The target is a SnoaL-like domain-containing protein from Actinomycetes, and the sequence used may be a single domain of it.

Target sequence: MDEKSVTELVGRYIAIWNESDDRARRALLDDVFTPGATYVDPNTAAEGAPAIDRYIAAAQRNFGGMSFTFGEVLTHHDAVHFAWQVGPAGGAPVVGGFDVAWLDGGRIARLYGFFTGC

Starting nanobody (VHH): EVQLLESGGGEVQPGGSLRLSCAASGFTISSYDVHWYRQAPGKQREWVSTIYSSGSTYYAESVKGRFTISRDNAKNTLYLQMSSLRAEDTAVYYCARGDTEKPLYLVWGQGTLVTVKP

Modelled complex:
Amino acid sequence: MDEKSVTELVGRYIAIWNESDDRARRALLDDVFTPGATYVDPNTAAEGAPAIDRYIAAAQRNFGGMSFTFGEVLTHHDAVHFAWQVGPAGGAPVVGGFDVAWLDGGRIARLYGFFTGC
Amino acid sequence: EVQLLESGGGEVQPGGSLRLSCAASGFTISSYDVHWYRQAPGKQREWVSTIYSSGSTYYAESVKGRFTISRDNAKNTLYLQMSSLRAEDTAVYYCARGDTEKPLYLVWGQGTLVTVKP
């Protein structure tokens, strides 16, 4: 994938975290992740779309009303690195980090999240 | 042990005022970003306001100009001054801090009920 297409994919991934409607969120997730995708961060190691969706939904209940954004996207071959942050809209971030992902057929097959400042 | 204890809830007439308090123990309140959330009956918990460790403050659009977040570092206490109260402000109000062991999760208080009579 070219850099623009990878950046658009990262944008759709971040949109999952900002989508509070259960049906819409799951539709975005199925578009972004491969069916057997893995998601790992310090809080969880999830396999498959249902487990990833449950984790994101639970996390959203803890920071509802805040916004995720993303920063610089770096990519080569099927590897992707991007920064992200979450906080009140218009305010400074309260949590930040970066993700490293591996792509398969234009979707995320593996994702590793790392948090900073916590 | 980190603990948060809300108080000051009660019944009030529309247009009235209340001040909520949140006594913090097990941590220094000025060293963290701390938040108010609320949960109306049958709805999900929503973010109301944040005071950052820096002292900067931010508010949800629905409460701007009516609510003021503050803290008293000597008493290790967070406040929410509410004025011009409306029926839609009826909710259980919670104070919260980020969970340093589980990023994207919050440590919650028990909540205090605010009822604005019709």
């Amino acid at each position: 994938m070219d850099e623009k297409s990878v950046t658009e994919l990262v944008g759709r991934y971040i949109a999952i975290w900002n989508e509070s409607d259960d049906r819409a969120r799951r539709a975005l997730l199925d578009d972004v992740f491969t069916p057997g995708a893995t998601y790992v961060d310090p809080n969880t190691a999830a396999e498959g779309a249902p487990a990833i969706d449950r984790y994101i939904a639970a996390a959203q209940r803890n920071f509802g009303g805040m916004s995720f954004t993303f920063g610089e996207v770096l990519t080569h071959h099927d590897a992707v690195h991007f920064a992200w942050q979450v906080g009140p809209a218009g305010g400074a971030p309260v949590v930040g980090g970066f993700d490293v992902a591996w792509l398969d057929g234009g979707r995320i097959a593996r994702l590793y999240g790392f948090f900073t400042g916590c | 042990e980190v603990q948060l204890l809300e108080s000051g809830g009660g019944e009030v007439q529309p247009g009235g005022s209340l001040r909520l308090s949140c006594a913090a123990s097990g941590f220094t309140i000025s060293s963290y970003d701390v938040h108010w959330y609320r949960q109306a009956p049958g709805k999900q918990r929503e973010w109301v306001s944040t005071i950052y460790s820096s002292g900067s403050t931010y508010y949800a659009e629905s409460v701007k100009g009516r609510f003021t977040i503050s803290r008293d570092n000597a008493k290790n206490t967070l406040y929410l001054q509410m004025s011009s109260l409306r029926a839609e402000d009826t909710a259980v109000y919670y104070c919260a801090r980020g969970d340093t062991e589980k990023p994207l999760y919050l440590v919650w208080g028990q909540g205090t009920l605010v009822t604005v009579k019709p």

The site on the target combined helix residues (including W17, Y55, N62 and F63), largely hydrophobic strand residues (including F68, W84, V94 and F115), and loops around N43 and P88 to P93. All structures and binding outcomes here were computed, and none has been checked by experiment. Numbering is sequential along each chain, not by an antibody scheme.

In the starting model, the binder's CDR3 placed L104 against target W17, F68 and F115, P103 against target N43 and F115, and Y105 against target N43 and N62. Binder W47, Y52 and Y58 met the target's P88 to A92 stretch, while binder D33 and H35 touched target V94 and M66, respectively. Each trial was compared with the template, meaning the best design up to that point. Mutations always refer to the binder.

Trial 1 made K102T/L104F in CDR3, which was predicted to strongly disfavor binding. Binder K102 had only grazed target N43, whereas L104 had sat among aromatic residues. The variant had no reliable bound structure, so the contacts could not show which mutation was responsible.

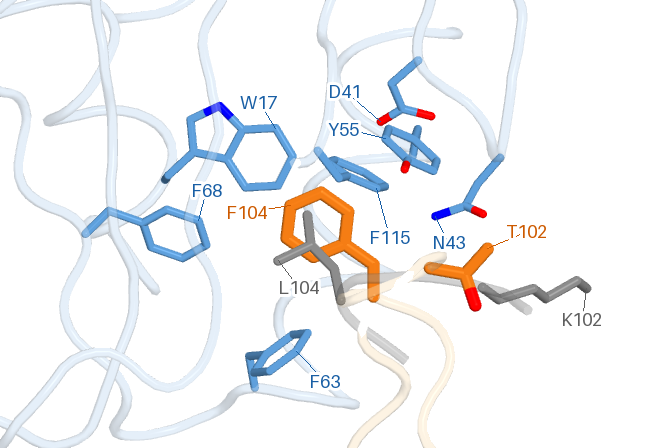
K102T/L104F near target W17, N43, F68 and F115, with old side chains in gray, new ones in orange and target residues in blue. Throughout, dashed lines are the polar contacts of just the one model drawn; the text counts only contacts that most of the models share.

Trial 2, Y52S/Y105F, was computed to be sharply affinity-reducing. In CDR2, Y52 had rested on target A92 and hydrogen-bonded to its backbone. Serine is probably too short to do the same, but the variant could not be placed with confidence, and the two mutations were not separated.

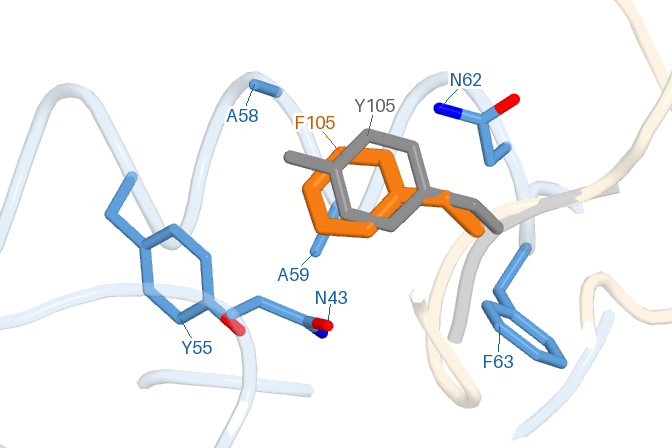
Y105F beside target N43, Y55, A58, A59 and N62.

In trial 3, the T100Y/L104Y variant was expected to bind much more weakly than the template. Binder T100 had made no stable contact. Tyrosine at 104 may have brought too much bulk or an unpaired hydroxyl into hydrophobic surroundings, though no dependable model emerged to confirm it.

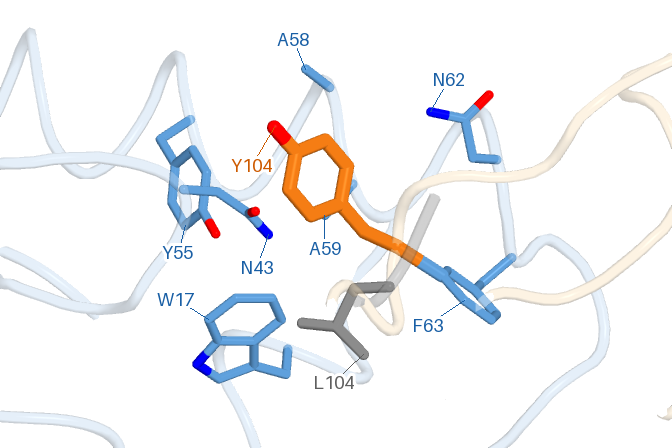
L104Y with target W17, N43, Y55 and F63.

Trial 4 combined Y58E/L104F/Y105F, which disfavored binding in the prediction. Binder Y58 had lain against target G90 and G91. Glycines expose backbone that a flat ring can cover, and charged glutamate is plausibly a poor substitute. The new binding geometry was uncertain.

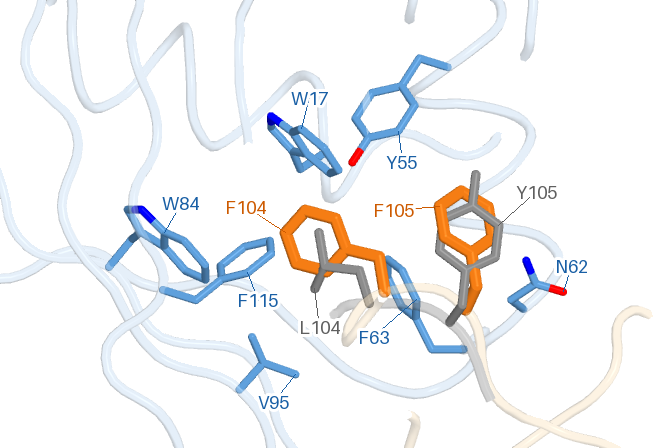
L104F/Y105F among target W17, Y55, N62, W84 and F115.

Trial 5, Y52S/Y105F/L106F, was modelled as heavily affinity-reducing. Binder L106 had only brushed target N62, and enlarging it did not rescue the pair from trial 2. Again, no trustworthy complex was obtained.

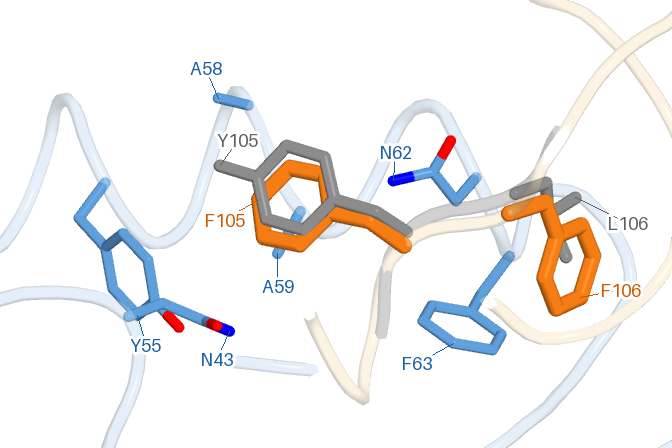
Y105F/L106F near target Y55, N62 and F63.

In trial 6, T100P/Y105F was predicted to bind more strongly than the template. Where binder Y105 had touched target N43 and N62, F105 lay along target Y55, A58, A59 and N62, a helical surface whose alanines plausibly suit a ring without a hydroxyl. Binder L106 (through its backbone) and W108 gained hydrogen bonds to target N62, and binder W47 reached target G65.

P100, like the threonine before it, made no lasting contact, but it may have stiffened CDR3. Y105F had also appeared in three losing combinations, and neither mutation can be credited alone. Both were carried forward in the new template.

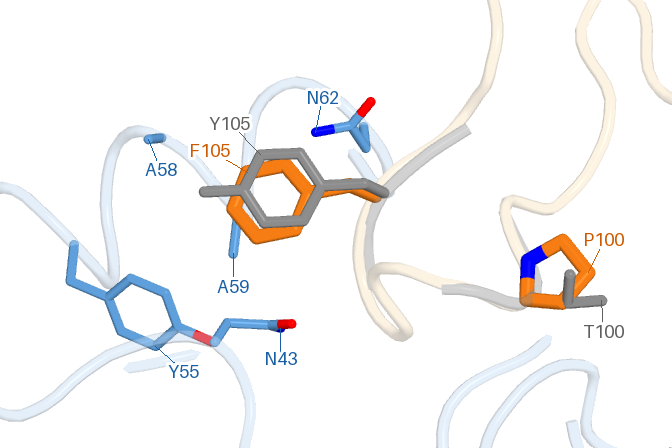
T100P/Y105F with target N43, Y55, A58, A59 and N62.

Trial 7 introduced D33Y/Y58E/L104F, computed to disfavor binding by a wide margin. In the template, binder D33 scarcely reached target V94, Y58 hydrogen-bonded to the backbone of target G90, and L104 nestled among target W17, F63, F68, W84, V95 and F115. With three regions changed and no reliable placement, the cause remained open.

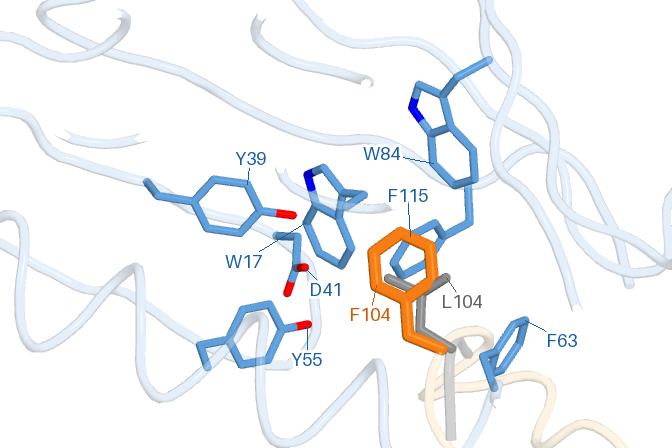
L104F among target W17, Y55, F63, W84 and F115.

For trial 8, Y58E/L104F, the prediction was a large drop in affinity. The pair therefore did poorly without D33Y too. Losing the binder's ring and hydrogen bond at target G90 is a plausible cause, although the new contacts could not be established.

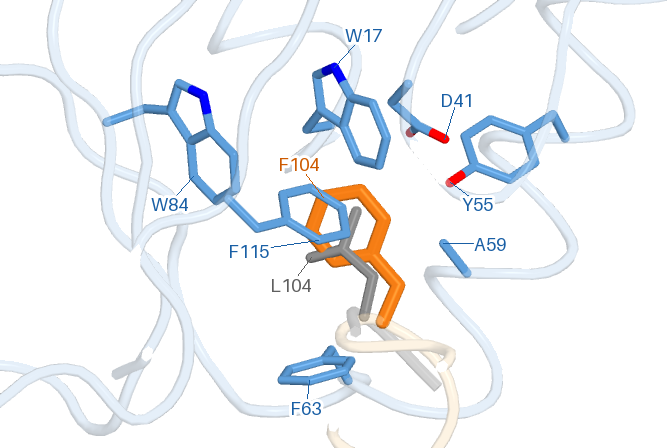
L104F near target W17, Y55, A59, F63 and W84.

In trial 9, Y52F/L104V/F105Y was expected to give far weaker binding than the template. It removed the hydroxyl that presumably bonded to target A92, shortened the side chain in the aromatic cluster, and restored a hydroxyl beside the target helix. Any of these could have hurt, and the model was too uncertain to choose among them.

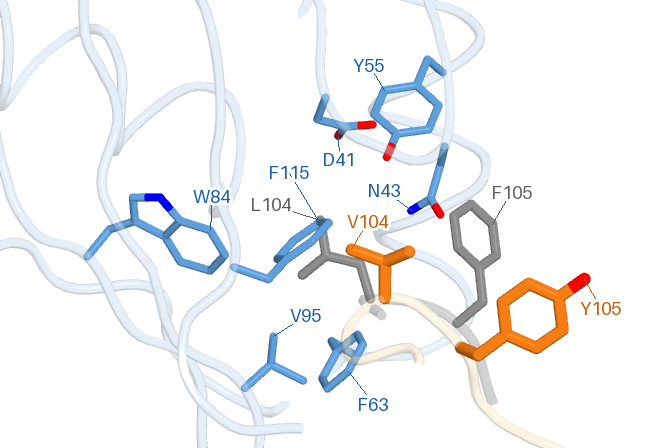
L104V/F105Y laid onto the template's pose, with target N43, Y55, F63, W84 and F115.

Trial 10 repeated K102T/L104F, which now had a roughly neutral influence on predicted binding. Binder T102 settled against target N43. Compared with leucine, F104 gained target Y55, M66 and V86 but gave up F63 and V95.

Elsewhere, binder Y37 hydrogen-bonded to the backbone of target F63 and touched G64, binder W47 moved from target G65 to G90, and binder Y52 lost its hold on target A92. These gains and losses may have cancelled, and the template was unchanged. The contrast with trial 1 suggests that T100P/Y105F made the pair tolerable.

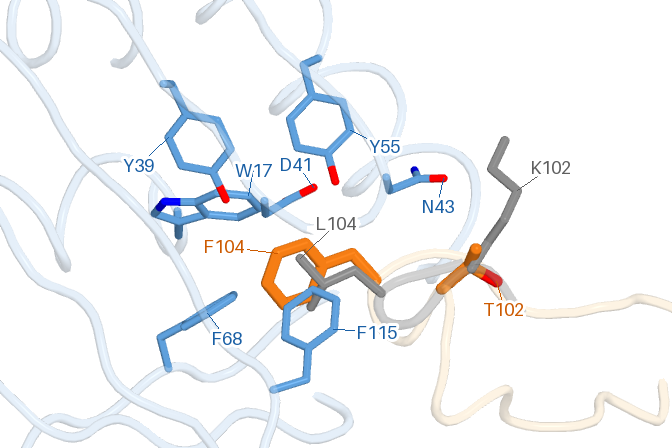
K102T/L104F with target W17, N43, Y55, F68 and F115.

Trial 11, Y58N/L104V/F105Y, was computed to be severely affinity-reducing. It shared L104V/F105Y with trial 9 and likewise gave no convincing complex. That casts suspicion on the pair, but Y58N also removed the ring covering target G90 and G91.

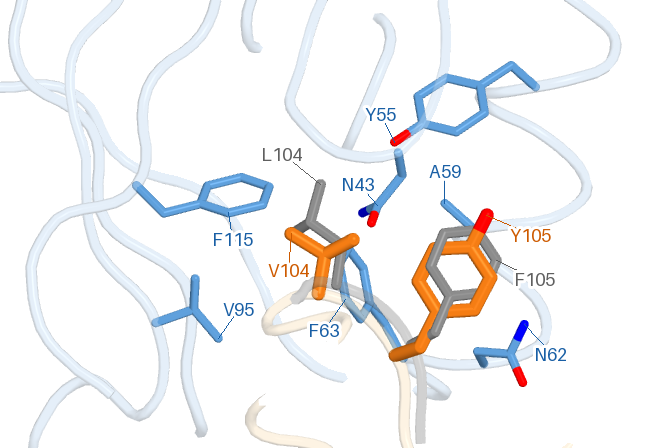
L104V/F105Y beside target Y55, A59, N62, F63 and F115.

In trial 12, D33Y/K102T/L104F was predicted to bind far more strongly than the template. Binder Y33 pressed against target V94, which aspartate had hardly reached, while T102 and F104 made the same contacts as in trial 10. The nanobody shifted: its Y37 bonded to the backbone of target F63, its W47 traded target G65 for G90 and G91, and its Y52 left target A92.

Only D33Y distinguished this variant from trial 10, so it accounts for the gain in this background, probably because an aromatic ring suits valine better than a carboxylate does. It had not been enough alongside Y58E/L104F in trial 7. All three mutations entered the template.

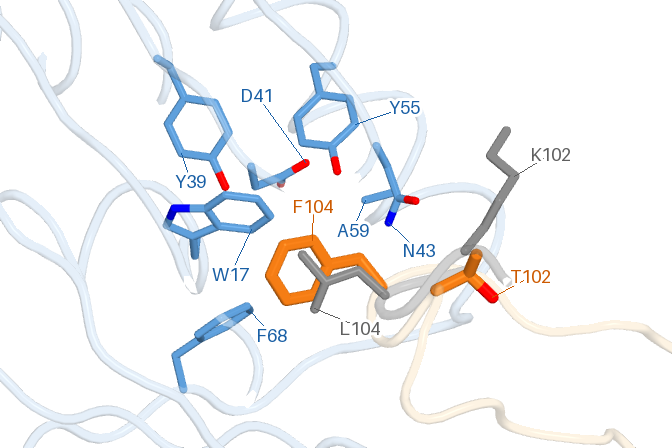
K102T/L104F near target W17, Y39, N43, Y55 and F68.

Trial 13 made Y52G/L106Y, which strongly disfavored modelled binding. In the shifted template, binder Y52 touched target V94 and bonded to the backbone of P93, neither of which glycine could do with a side chain. Binder L106 leaned on target F63, where tyrosine may have been too large. No credible bound arrangement was available to test either idea.

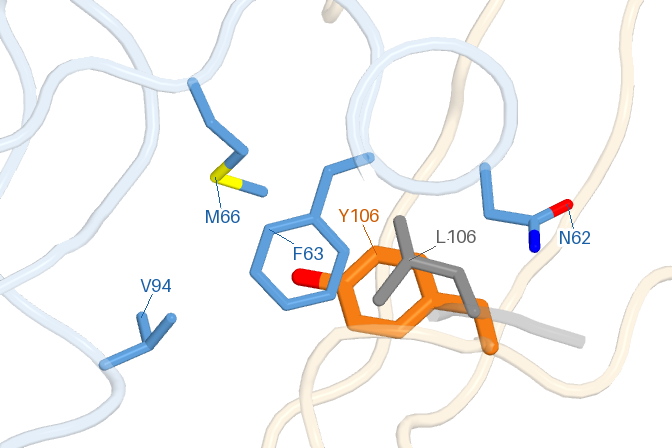
L106Y with target N62, F63, M66 and V94.

Trial 14, H35W/Y52M/E101K, was predicted to be greatly affinity-reducing. Binder H35 had skimmed target P88 and V94, and W35 reached target F63. However, M52 lost the bond to target P93 and only grazed V94 and C118, while K101 lost the backbone bond to target N43 and only brushed P42 and F115.

Binder F104 gained target A59 but lost Y55 and V86, binder F105 gained target N43, and binder W47 lost target G90. The new contacts apparently did not make up for the lost hydrogen bonds and packing.

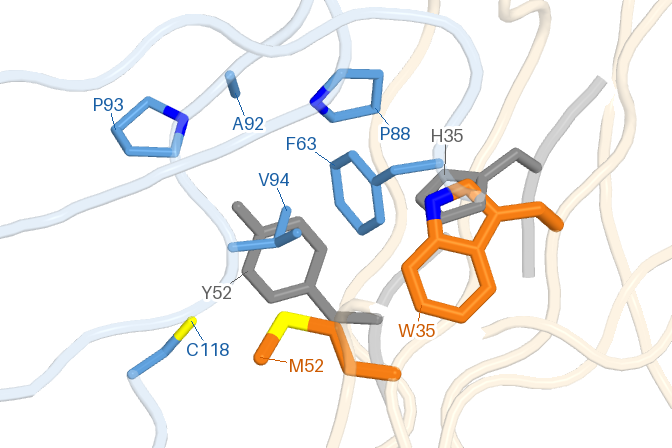
H35W/Y52M near target F63, P88, P93, V94 and C118.

In trial 15, E101L/L106V was expected to bind much less well than the template. Binder E101 and L106 had used their backbones to bond to target N43 and N62, respectively. Such bonds can survive substitution, so altered loop shape or poorer contact with target F63 might be responsible, but the variant's position was unresolved.

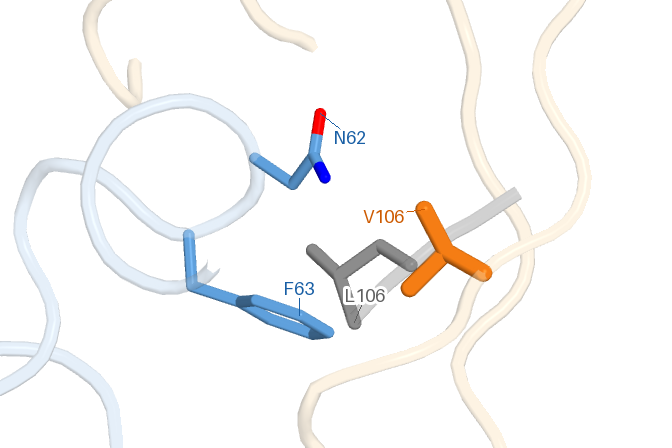
L106V beside target N62 and F63.

Trial 16 combined Y58W/P103F/F104V, computed to heavily disfavor binding. Binder Y58 had contacted target A92, and P103 had fitted against target V95 and F115. Enlarging both while shrinking F104 probably spoiled the fit, although no reliable structure showed how.

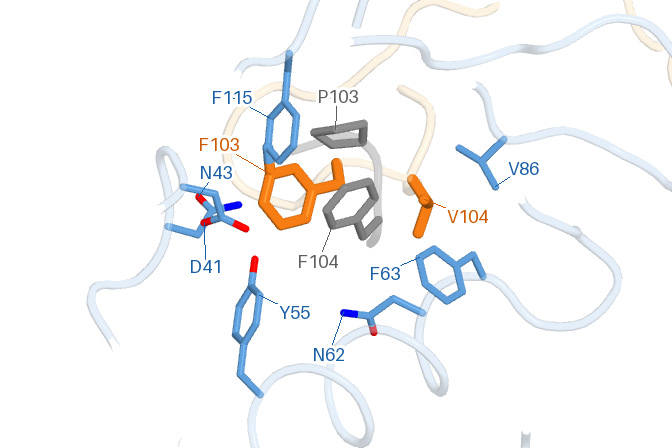
P103F/F104V with target N43, Y55, F63, V86 and F115.

Trial 17, Y52S/T102R/F104L, was modelled as sharply affinity-reducing. It removed the ring beside target V94, put a long cation at target N43, and returned leucine to the aromatic cluster. Leucine had served in earlier templates, so it need not have been the culprit, and the complex was too uncertain to settle the question.

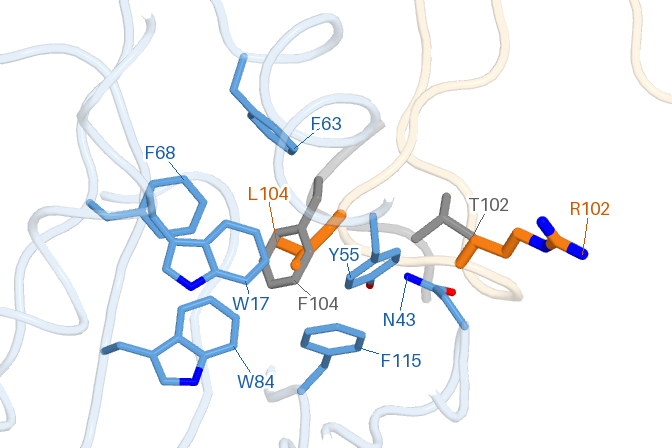
T102R/F104L among target W17, N43, Y55, F68 and F115.

The best design overall came from trial 12 and carried D33Y/T100P/K102T/L104F/Y105F. Its predicted binding was far better than that of the starting nanobody, and its interface was modelled with confidence.

Final sequence: EVQLLESGGGEVQPGGSLRLSCAASGFTISSYYVHWYRQAPGKQREWVSTIYSSGSTYYAESVKGRFTISRDNAKNTLYLQMSSLRAEDTAVYYCARGDPETPFFLVWGQGTLVTVKP

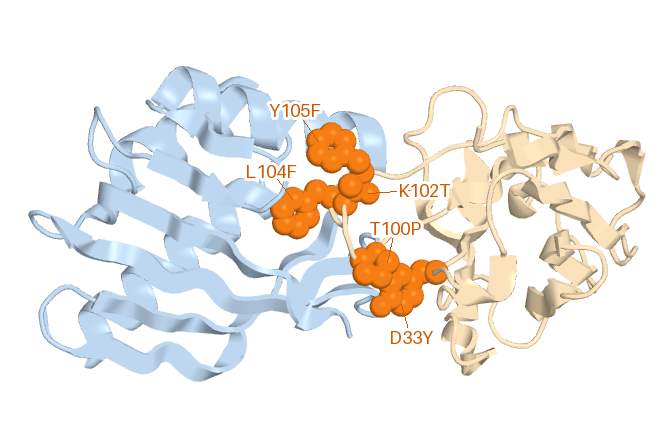
The whole final complex, with the target in pale blue, the binder in pale orange and the side chains of D33Y/T100P/K102T/L104F/Y105F as orange spheres.

For this target, the predictions favor a hydrophobic CDR3 tip: binder F104 among target W17, Y55, M66, F68, W84, V86 and F115, binder F105 along the target helix from Y55 to N62, and binder P103 against target V95 and F115. Phenylalanine at 104 was accepted only together with P100, T102 and F105, so these are best treated as a set. Around the tip, the models favor hydrogen bonds involving backbone atoms, from binder E101 to target N43, binder L106 and W108 to target N62, and binder Y37 to target F63.

Along the target's P88 to V94 stretch, they favor aromatic binder residues: Y33, W47, Y52 and Y58. Every variant that replaced binder Y52, Y58 or L106, changed E101, or put valine or tyrosine at 104 was predicted to bind worse. Those mutations always came with others, so they are changes to avoid first, without being individually proven harmful.